# Designing a Nanobody Against a Carrier Domain

One serine gives this site its character. In carrier domains, it is the attachment point for the phosphopantetheine arm that holds the cargo. Here it sits where a loop meets a helix, with an acidic neighbor before it and greasy residues around it. The target is a carrier domain-containing protein from Kitasatospora, and the binder is a nanobody.

Target sequence: MNDPETRESVRAAWTAVLKAEPTSEEDNFFTAGGDSLGVVDLMERVEAALGIEFPLEAVFLDGRFGTVVAECSTRRAAASAGRS

Starting binder sequence: QVQLQESGGGLVQAGGSLRLSCAASGRTFNILAMGWFRQAPGKEREFVAAILWIGGRTKYVDSVKGRFTISRDNSKNTVYLEMNSLKPEDTAVYYCGALVLEEGYSGSGEPFTYWGQGTQVTVSS

Backbone model:
């Protein structure tokens, strides 16, 4: 739920791709100027930073910054639990 | 504005194979990604696989990795799902989806997801 590390990694990747920081949880990647190449770039950056598979379904179904953060947090938590 | 037509579903024995197809028509020039979702009775729709239109990157749900392959025909707006080593738990209605970026007057695109009507896949033991 509260995962500031994941949130910061996603924020950094988002900002690098869009050249603008998210202004709220409601920011949509595509409305903020993202495109297909931007999604590829975002995915690569987030995967490198977090060591997870990017939740492409979050973009497919929603595209909001908060949704991407939440789904990334879920996958990161699942990866950690599987190691223990 | 975008119509999706699935085909290739049916009844197959466990261990068998099926190939689903989904053709997009209409205003298709800004498709960003296409993919497959599935829904078994009484369950929520589950992501299965997707392919990005540019670059061709693919993603799969863990339960189908190594068994299902998503691909596209570069000359058509068509996506395929090759399903091998099918299991009874793969039984579901499979829906094709297309994420499209539609142009708005605001100077930015508006994302929208179109869905097909679904094709039934039944895997018997």
């Amino acid at each position: 739920m509260n995962d500031p590390e994941t949130r910061e990694s996603v924020r950094a990747a988002w900002t690098a791709v869009l050249k603008a920081e998210p202004t709220s949880e409601e920011d949509n990647f595509f409305t903020a100027g993202g495109d297909s190449l931007g999604v590829v770039d975002l995915m690569e950056r987030v995967e490198a930073a977090l060591g997870i598979e990017f939740p492409l379904e979050a973009v497919f179904l929603d595209g909001r910054f908060g949704t991407v953060v939440a789904e990334c947090s879920t996958r990161r938590a699942a990866a950690s639990a599987g190691r223990s | 504005q975008v119509q999706l037509q699935e085909s290739g579903g049916g009844l197959v024995q466990a261990g068998g194979s099926l190939r689903l197809s989904c053709a997009a028509s209409g205003r298709t020039f800004n498709i960003l990604a296409m993919g497959w979702f599935r829904q078994a009775p009484g369950k929520e729709r589950e992501f299965v696989a997707a392919i990005l239109w540019i670059g061709g990157r693919t993603k799969y749900v863990d339960s189908v990795k190594g068994r299902f392959t998503i691909s596209r025909d570069n000359s058509k707006n068509t996506v395929y799902l090759e399903m091998n080593s099918l299991k009874p738990e793969d039984t579901a209605v499979y829906y094709c989806g297309a994420l499209v970026l539609e142009e708005g007057y605001s100077g930015s695109g508006e994302p929208f997801t179109y869905w097909g009507q679904g094709t039934q896949v039944t895997v018997s033991s």

The serine is the target's Ser36. Around it lie an oily surface (Phe30, Val39, Val40, Leu56, Phe60, Leu61) and an acidic rim (Asp35, Glu44, Glu47, Glu53). In the starting model, the binder's Leu52 and Leu99 cover oily surface, while its Arg57 and Lys65 pair with acids on the rim. All the structures are models, and every effect on binding reported here is a computed interface score, not a laboratory result.

Each trial mutates the running best, which is at first the starting design. Guess each answer before reading the solution.

## Leucine 32 to proline, with alanine 50 to valine

Problem: Binder Leu32, in CDR1, rests against the target's Phe30 and Ser36. Binder Ala50, in CDR2, touches Phe60. Sort this pair of mutations into one of three bins: stronger binder, weaker binder, or no change.

Solution: Weaker binder, by prediction. The running best stays as it is. The model settles on no reliable pose, so new contacts can't be read. Proline's rigid ring may suit this loop poorly, but the trial can't separate the two mutations.

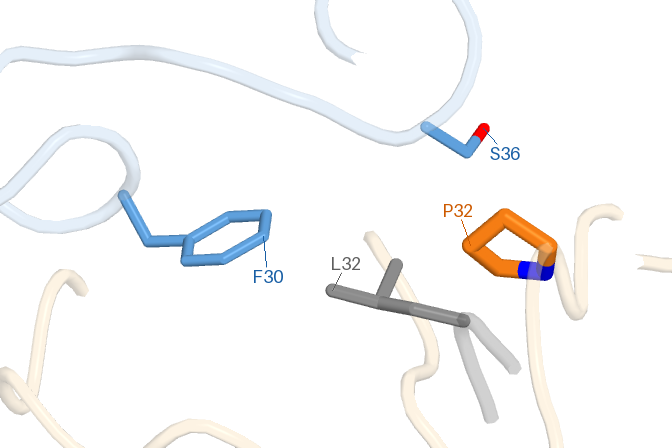
Leucine 32 to proline beside the target's Phe30 and Ser36, with the old side chain gray, the new one orange and the target's residues blue. In every panel, a dashed line is a polar contact in that particular model; only those that persist from model to model count as bonds in the text.

## Leucine 32 to glutamate

Problem: The same binder leucine, still touching the target's Phe30 and Ser36, now becomes an acid. After leucine 32 to glutamate, does the binder bind the target more or less avidly?

Solution: More avidly, the model predicts, and by a plain margin. This variant becomes the running best. Glu32's side chain hydrogen-bonds to Ser36, including its backbone, and Glu32's own backbone bonds to Ser36 too. It also lies against Asp35, while binder Leu99 loses Val59. The likely reason is polarity: glutamate can hydrogen-bond to a serine, and leucine's side chain cannot.

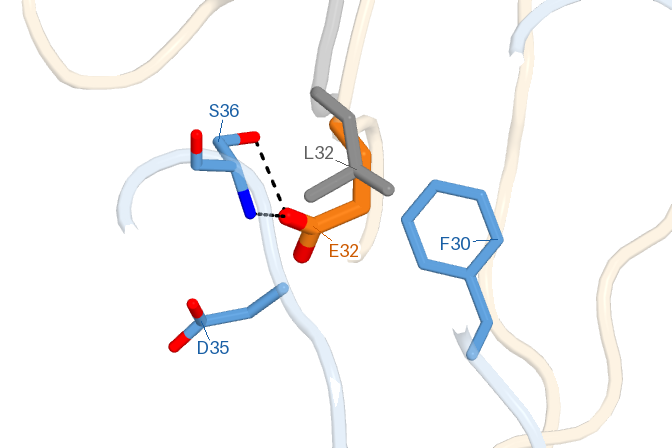
Leucine 32 to glutamate, with the target's Phe30, Asp35 and Ser36.

## Phenylalanine 29 to serine, with glutamate 32 to leucine

Problem: Binder Phe29, in CDR1, has no lasting contact with the target. Binder Glu32 holds Ser36 through hydrogen bonds and touches Asp35. Should this pair of mutations be avoided?

Solution: Yes, predicted binding drops, and by a large amount. The running best stands. No trustworthy pose emerges, so the contacts can't explain the fall. Losing glutamate's polar group is a plausible contributor, but the serine at position 29 may share the blame.

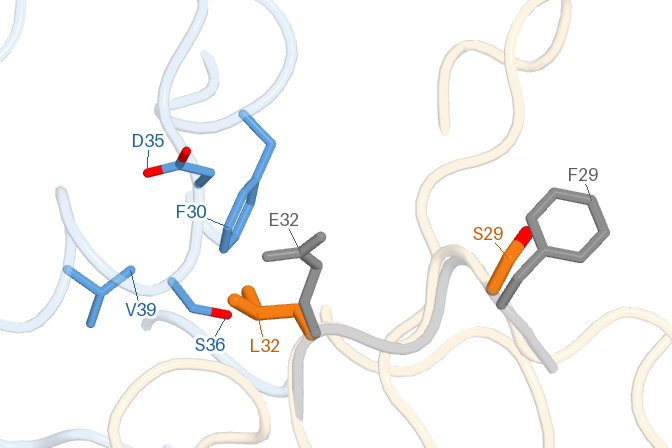
Glutamate 32 to leucine and phenylalanine 29 to serine, laid onto the earlier design's pose, near the target's Phe30, Asp35, Ser36 and Val39.

## Glycine 35 to tyrosine

Problem: Binder Gly35, at the end of CDR1, only grazes the target's Phe60. Is the glycine 35 to tyrosine variant a stronger binder than the running best?

Solution: No, it is predicted to be weaker, and the running best is kept. Tyr35 does lie against Phe60, and binder Leu52 reaches Phe60 as well. In exchange, binder Phe37 loses Phe60, Lys59 loses Met43 and Pro111 loses Asn28. The bulky ring probably gains less than its neighbors give up.

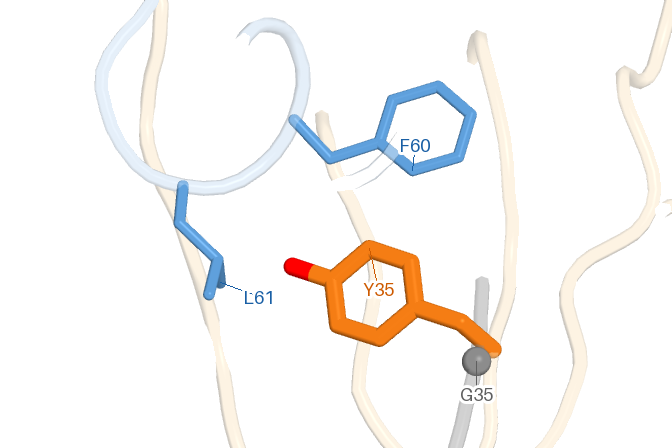
Glycine 35 to tyrosine, with the target's Phe60 and Leu61.

## Glycine 109 to proline

Problem: Binder Gly109, in CDR3, comes only lightly near the target's Phe30 and Thr31. Would you kindly say whether glycine 109 to proline is a gain or a loss for binding, in your view?

Solution: Seemingly neither; the prediction is a wash, and the running best is unchanged. Pro109 has the same faint contact with Phe30 and Thr31. With so little touching before or after, there is little to shift the result.

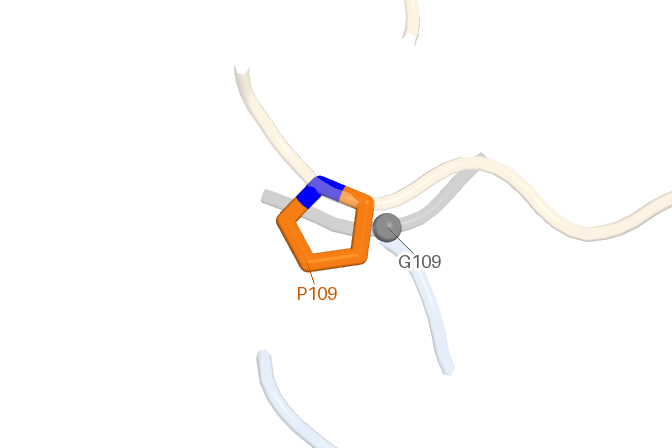
Glycine 109 to proline, with no target residue close enough to be drawn.

## Serine 108 to phenylalanine

Problem: Binder Ser108, next door in CDR3, has only a slight contact with the target's Thr31. Would you expect serine 108 to phenylalanine to destabilize the complex?

Solution: No, predicted stability stays about the same, and the running best remains in place. Phe108 spreads over Thr31, Ala32 and Gly33, yet this larger contact brings no predicted benefit. The contacts don't show why.

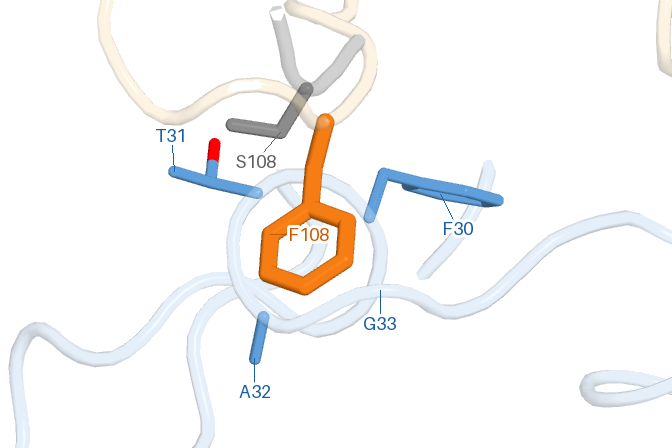
Serine 108 to phenylalanine, with the target's Phe30, Thr31, Ala32 and Gly33.

## Threonine 113 to serine

Problem: Binder Thr113, late in CDR3, hydrogen-bonds to the backbone of the target's Phe60 and also rests against that residue. Sort threonine 113 to serine into one of three bins: stronger binder, weaker binder, or no change.

Solution: Weaker binder, the model suggests, so the running best holds. Ser113 keeps the hydrogen bond but no longer covers Phe60. Serine lacks threonine's methyl group, and that small loss of nonpolar surface probably matters beside an aromatic ring.

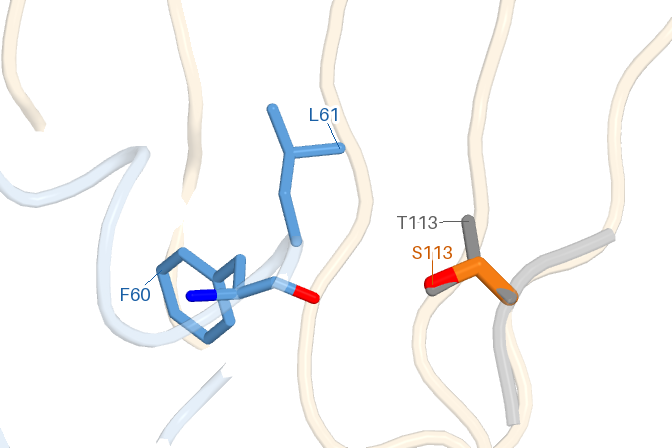
Threonine 113 to serine, with the target's Phe60 and Leu61.

## Glycine 35 to tryptophan, with glycine 109 to asparagine

Problem: Binder Gly35 skims the target's Phe60, and binder Gly109 skims Phe30 and Thr31. After both mutations, does the binder bind the target more or less avidly?

Solution: Apparently neither; predicted binding looks unchanged, and the running best stays. Trp35 covers Phe60 and Leu61, and binder Leu52 gains Phe60. But Leu52 gives up Val39 and Leu56, and Phe37 gives up Phe60. Asn109 touches no more than glycine did. Gains and losses seem to offset each other.

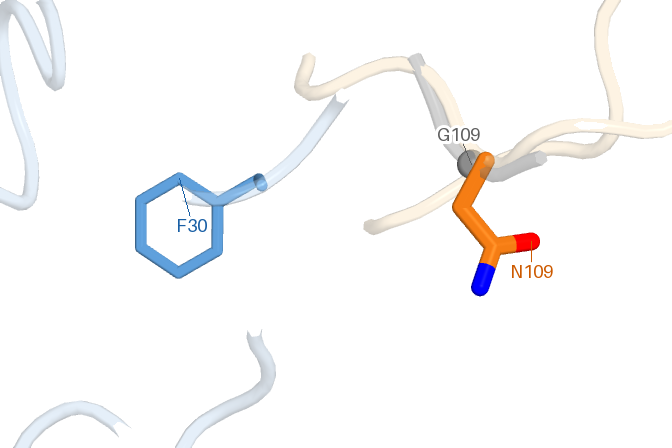
Glycine 109 to asparagine, with the target's Phe30.

## Leucine 52 to glycine, with serine 108 to tyrosine

Problem: Binder Leu52, in CDR2, nestles against the target's Val39 and Leu56. Binder Ser108 has its slight contact with Thr31. Should this pair be avoided?

Solution: Yes, predicted binding falls heavily, and the running best is retained. The model finds no dependable pose, so no new contacts can be described. Glycine has no side chain to cover the oily patch, which is a likely part of the problem, though tyrosine 108 arrives in the same trial.

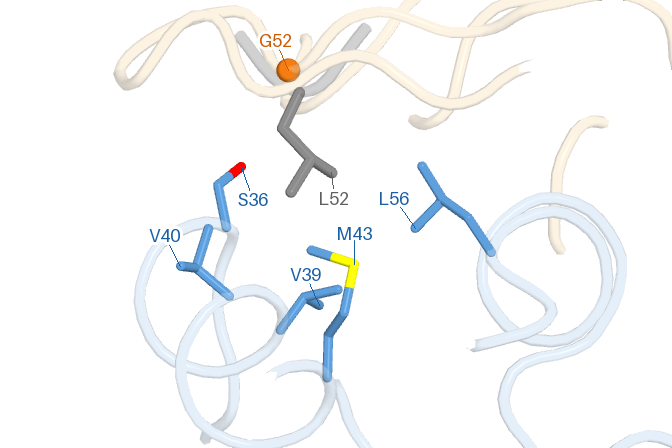
Leucine 52 to glycine, laid onto the earlier design's pose, near the target's Ser36, Val39, Val40, Met43 and Leu56.

## Isoleucine 54 to arginine, with glycine 109 to proline

Problem: Binder Ile54, in CDR2, touches the target's Ser36 and Leu37. Binder Gly109 lies at the edge of Phe30 and Thr31. Is this double variant a stronger binder than the running best?

Solution: Yes, it is predicted to be plainly stronger, and both mutations carry forward. Arg54 forms a salt bridge with Asp35, bonds to Ser36 through its own backbone, and still touches Leu37. Binder Glu32 now also rests against Ser36, while Pro109 only skims Thr31. Arginine's positive charge beside an aspartate is the likely reason. Proline 109 alone was neutral earlier, which points the same way without proving it.

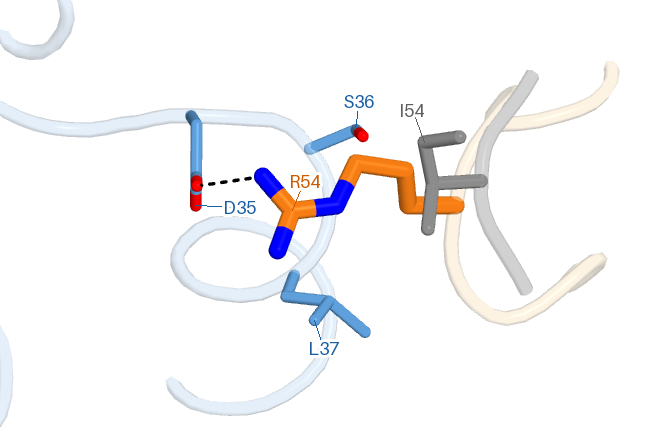
Isoleucine 54 to arginine, with the target's Asp35, Ser36 and Leu37.

## Alanine 50 to glycine, with leucine 52 to phenylalanine

Problem: Binder Ala50 touches the target's Phe60. Binder Leu52 now covers Ser36, Val39, Val40 and Leu56. Would you kindly say whether this pair is a gain or a loss for binding, in your view?

Solution: Seemingly a loss, and a large one by prediction; the running best stays. Phe52 keeps all of leucine's contacts, but Gly50 loses Phe60. Binder Phe37 drops Leu61, and Arg57 drops Met43 and its salt bridge with Glu47. Small gains by binder Phe47, Asp62 and Leu99 don't make up for this. The lost charge pair may weigh most, but the two mutations can't be told apart.

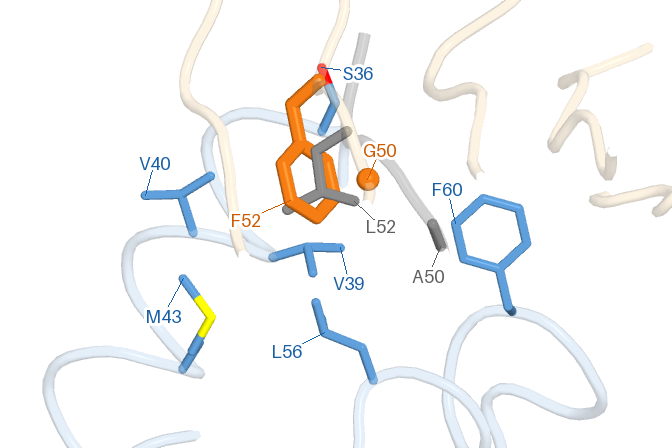
Leucine 52 to phenylalanine and alanine 50 to glycine, with the target's Ser36, Val39, Val40, Met43, Leu56 and Phe60.

## Glutamate 32 to leucine, with glycine 104 to proline

Problem: Binder Glu32 touches the target's Asp35 and Ser36, and its side chain hydrogen-bonds to Ser36. Binder Gly104, in CDR3, has no lasting target contact. Would you expect this pair to destabilize the complex?

Solution: Yes, the complex is predicted to be much less stable, and the running best is unchanged. Leu32 touches Phe30 and bonds to Ser36 only through its backbone. Pro104 still meets nothing. Binder Arg54 gains contact with Ser36 and Leu99 with Phe60, without rescuing the score. The missing side-chain hydrogen bonds are a reasonable suspect, though proline 104 could matter indirectly.

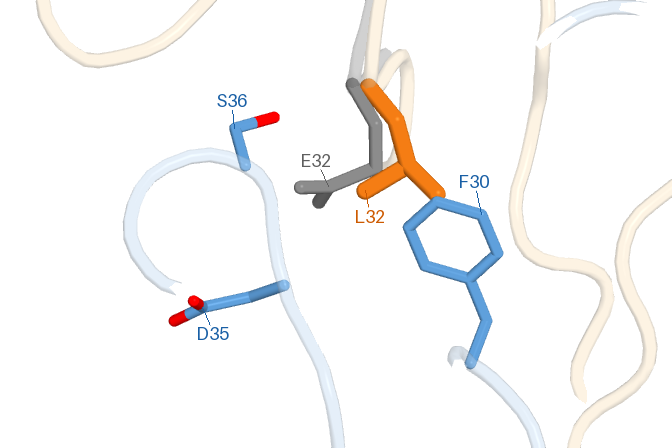
Glutamate 32 to leucine, with the target's Phe30, Asp35 and Ser36.

## Glycine 35 to proline

Problem: Binder Gly35 still only brushes the target's Phe60. Sort glycine 35 to proline into one of three bins: stronger binder, weaker binder, or no change.

Solution: Weaker binder, with a large predicted loss, so the running best is kept. Pro35 does rest against Phe60, and binder Leu52 and Leu99 reach it too. However, Leu52 loses Leu56, and Arg57 loses its salt bridge with Glu47. That lost charge pair may contribute, but the contacts don't fully explain so large a drop.

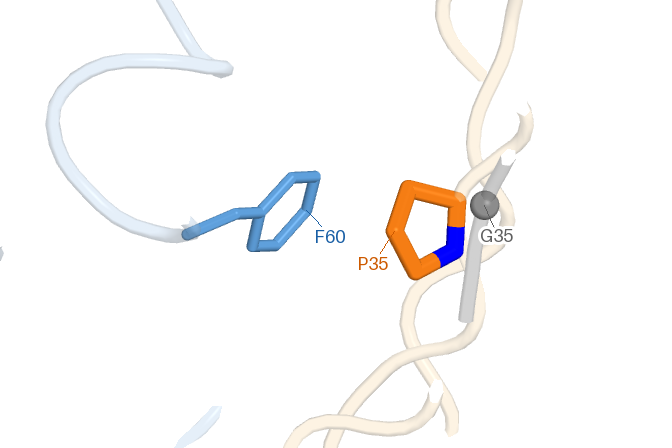
Glycine 35 to proline, with the target's Phe60.

## Glutamate 32 to histidine

Problem: Binder Glu32 has the same contacts with the target's Asp35 and Ser36 as before. After glutamate 32 to histidine, does the binder bind the target more or less avidly?

Solution: Much less avidly, the model predicts, and the running best survives. His32 keeps its hydrogen bonds to Ser36 and its contact with Asp35, but no longer rests against Ser36. Elsewhere, binder Ala50 loses Phe60 and Lys59 loses a salt bridge with Glu53. Losing glutamate's negative charge may matter, although the surviving contacts leave much of the drop unexplained.

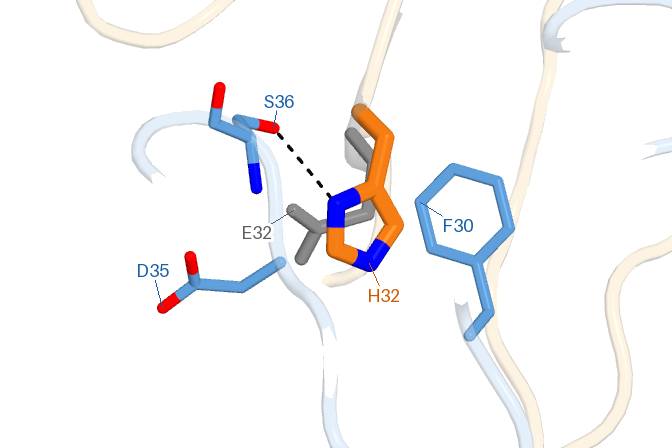
Glutamate 32 to histidine, with the target's Phe30, Asp35 and Ser36.

## Leucine 101 to serine, with proline 111 to leucine

Problem: Binder Leu101 and Pro111, both in CDR3, rest against the target's Phe30, and Pro111 also meets Asn28. Should this pair be avoided?

Solution: Yes, predicted binding drops sharply, and the running best stays. Ser101 touches nothing on the target, while Leu111 keeps Phe30 but loses Asn28. Serine is probably too small and polar to cover Phe30 here, though the trial doesn't isolate it.

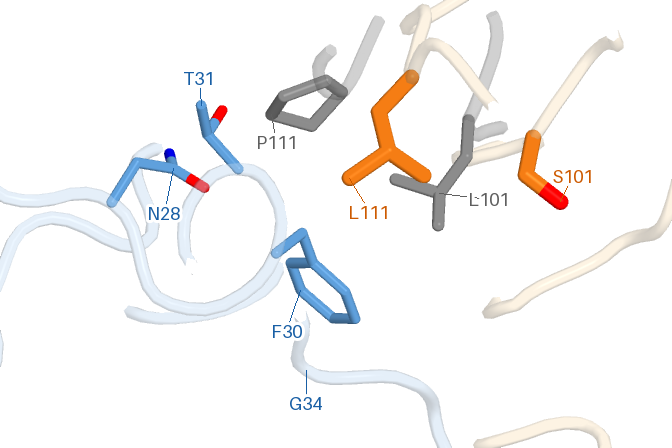
Proline 111 to leucine and leucine 101 to serine, with the target's Asn28, Phe30, Thr31 and Gly34.

## Leucine 101 to threonine, with threonine 113 to isoleucine

Problem: Binder Leu101 covers the target's Phe30, and binder Thr113 hydrogen-bonds to the backbone of Phe60. Is this double variant a stronger binder than the running best?

Solution: Yes, it is predicted to be plainly stronger, and it becomes the running best. Thr101 keeps Phe30. Ile113 gives up the hydrogen bond but covers Phe60 and Leu61. Binder Glu32 shifts its contact from Ser36 to Phe30. The larger nonpolar side chain at 113 is a likely contributor, but the two mutations were never tried apart.

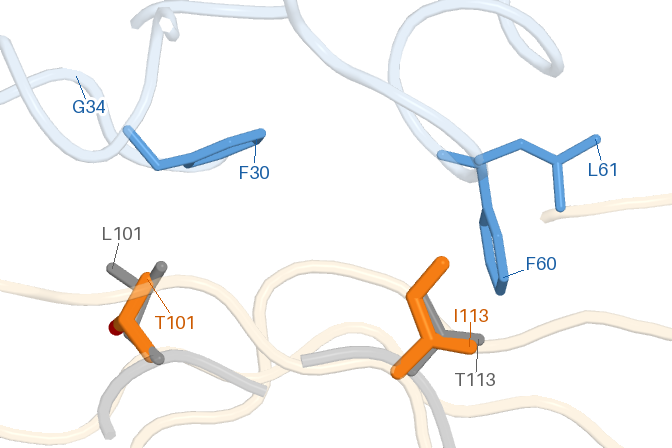
Threonine 113 to isoleucine and leucine 101 to threonine, with the target's Phe30, Gly34, Phe60 and Leu61.

## Glutamate 32 to lysine, with glycine 97 to aspartate

Problem: Binder Glu32 touches the target's Phe30 and Asp35 and hydrogen-bonds to the backbone of Ser36. Binder Gly97, in CDR3, sits at the fringe of Phe60. Would you kindly say whether this pair is a gain or a loss for binding, in your view?

Solution: Seemingly a loss, and a large predicted one; the running best is not replaced. No reliable pose appears, so the contacts can't say why. Aspartate 97 would put a charge near oily Phe60, which may hurt, but lysine 32 could equally be at fault.

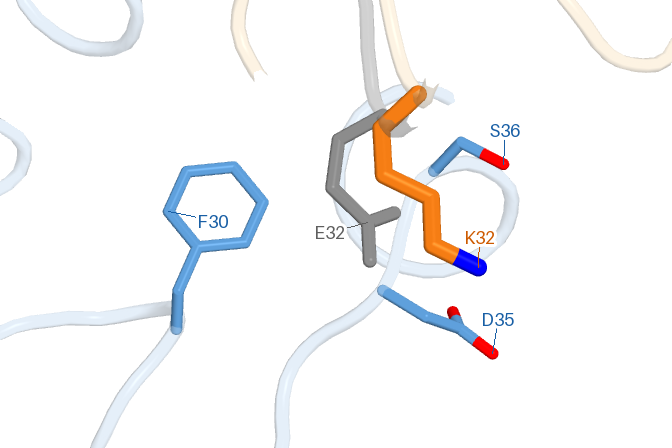
Glutamate 32 to lysine, with the target's Phe30, Asp35 and Ser36.

## The best design

The overall best is the variant with threonine 101 and isoleucine 113, which also carries glutamate 32, arginine 54 and proline 109. Its predicted binding is far better than the starting design's.

Final binder sequence: QVQLQESGGGLVQAGGSLRLSCAASGRTFNIEAMGWFRQAPGKEREFVAAILWRGGRTKYVDSVKGRFTISRDNSKNTVYLEMNSLKPEDTAVYYCGALVTEEGYSGSPEPFIYWGQGTQVTVSS

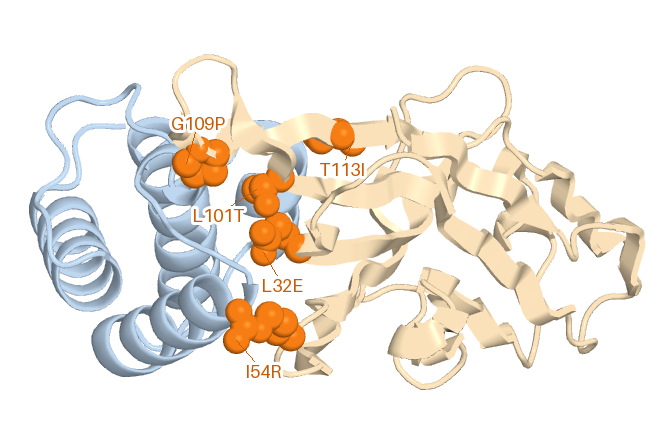
The whole final complex, with the target pale blue, the binder pale orange and the side chains that differ from the start shown as orange spheres.

## What this target wants from a binder

The predictions favor a binder that is polar around Ser36 and oily around Phe60. At position 32, they favor glutamate. Histidine alone costs a lot, and leucine and lysine also fare badly, though each arrived with a second mutation. At position 54, a positive charge facing Asp35 looks right, with slight doubt because proline 109 came with it. Arg57, Lys59 and Lys65 extend the same idea along the acidic rim, and it seems wise to avoid mutations that disturb them.

Position 52 appears to need a nonpolar side chain that fits against Val39, Val40 and Leu56. Glycine and phenylalanine both appear in poor variants, but never alone. At 113, nonpolar bulk over Phe60 and Leu61 seems useful: serine is worse than threonine, and isoleucine belongs to a better pair. At 101, threonine is compatible with strong predicted binding, while serine appears in a poor pair.

Position 35 is best left as glycine, since tyrosine and proline weaken predicted binding and tryptophan, tried with a second mutation, gains nothing. Positions 108 and 109 look tolerant but offer little: phenylalanine 108 and proline 109 are each neutral alone. The broader lesson is that a new contact helps only if the neighboring contacts survive it.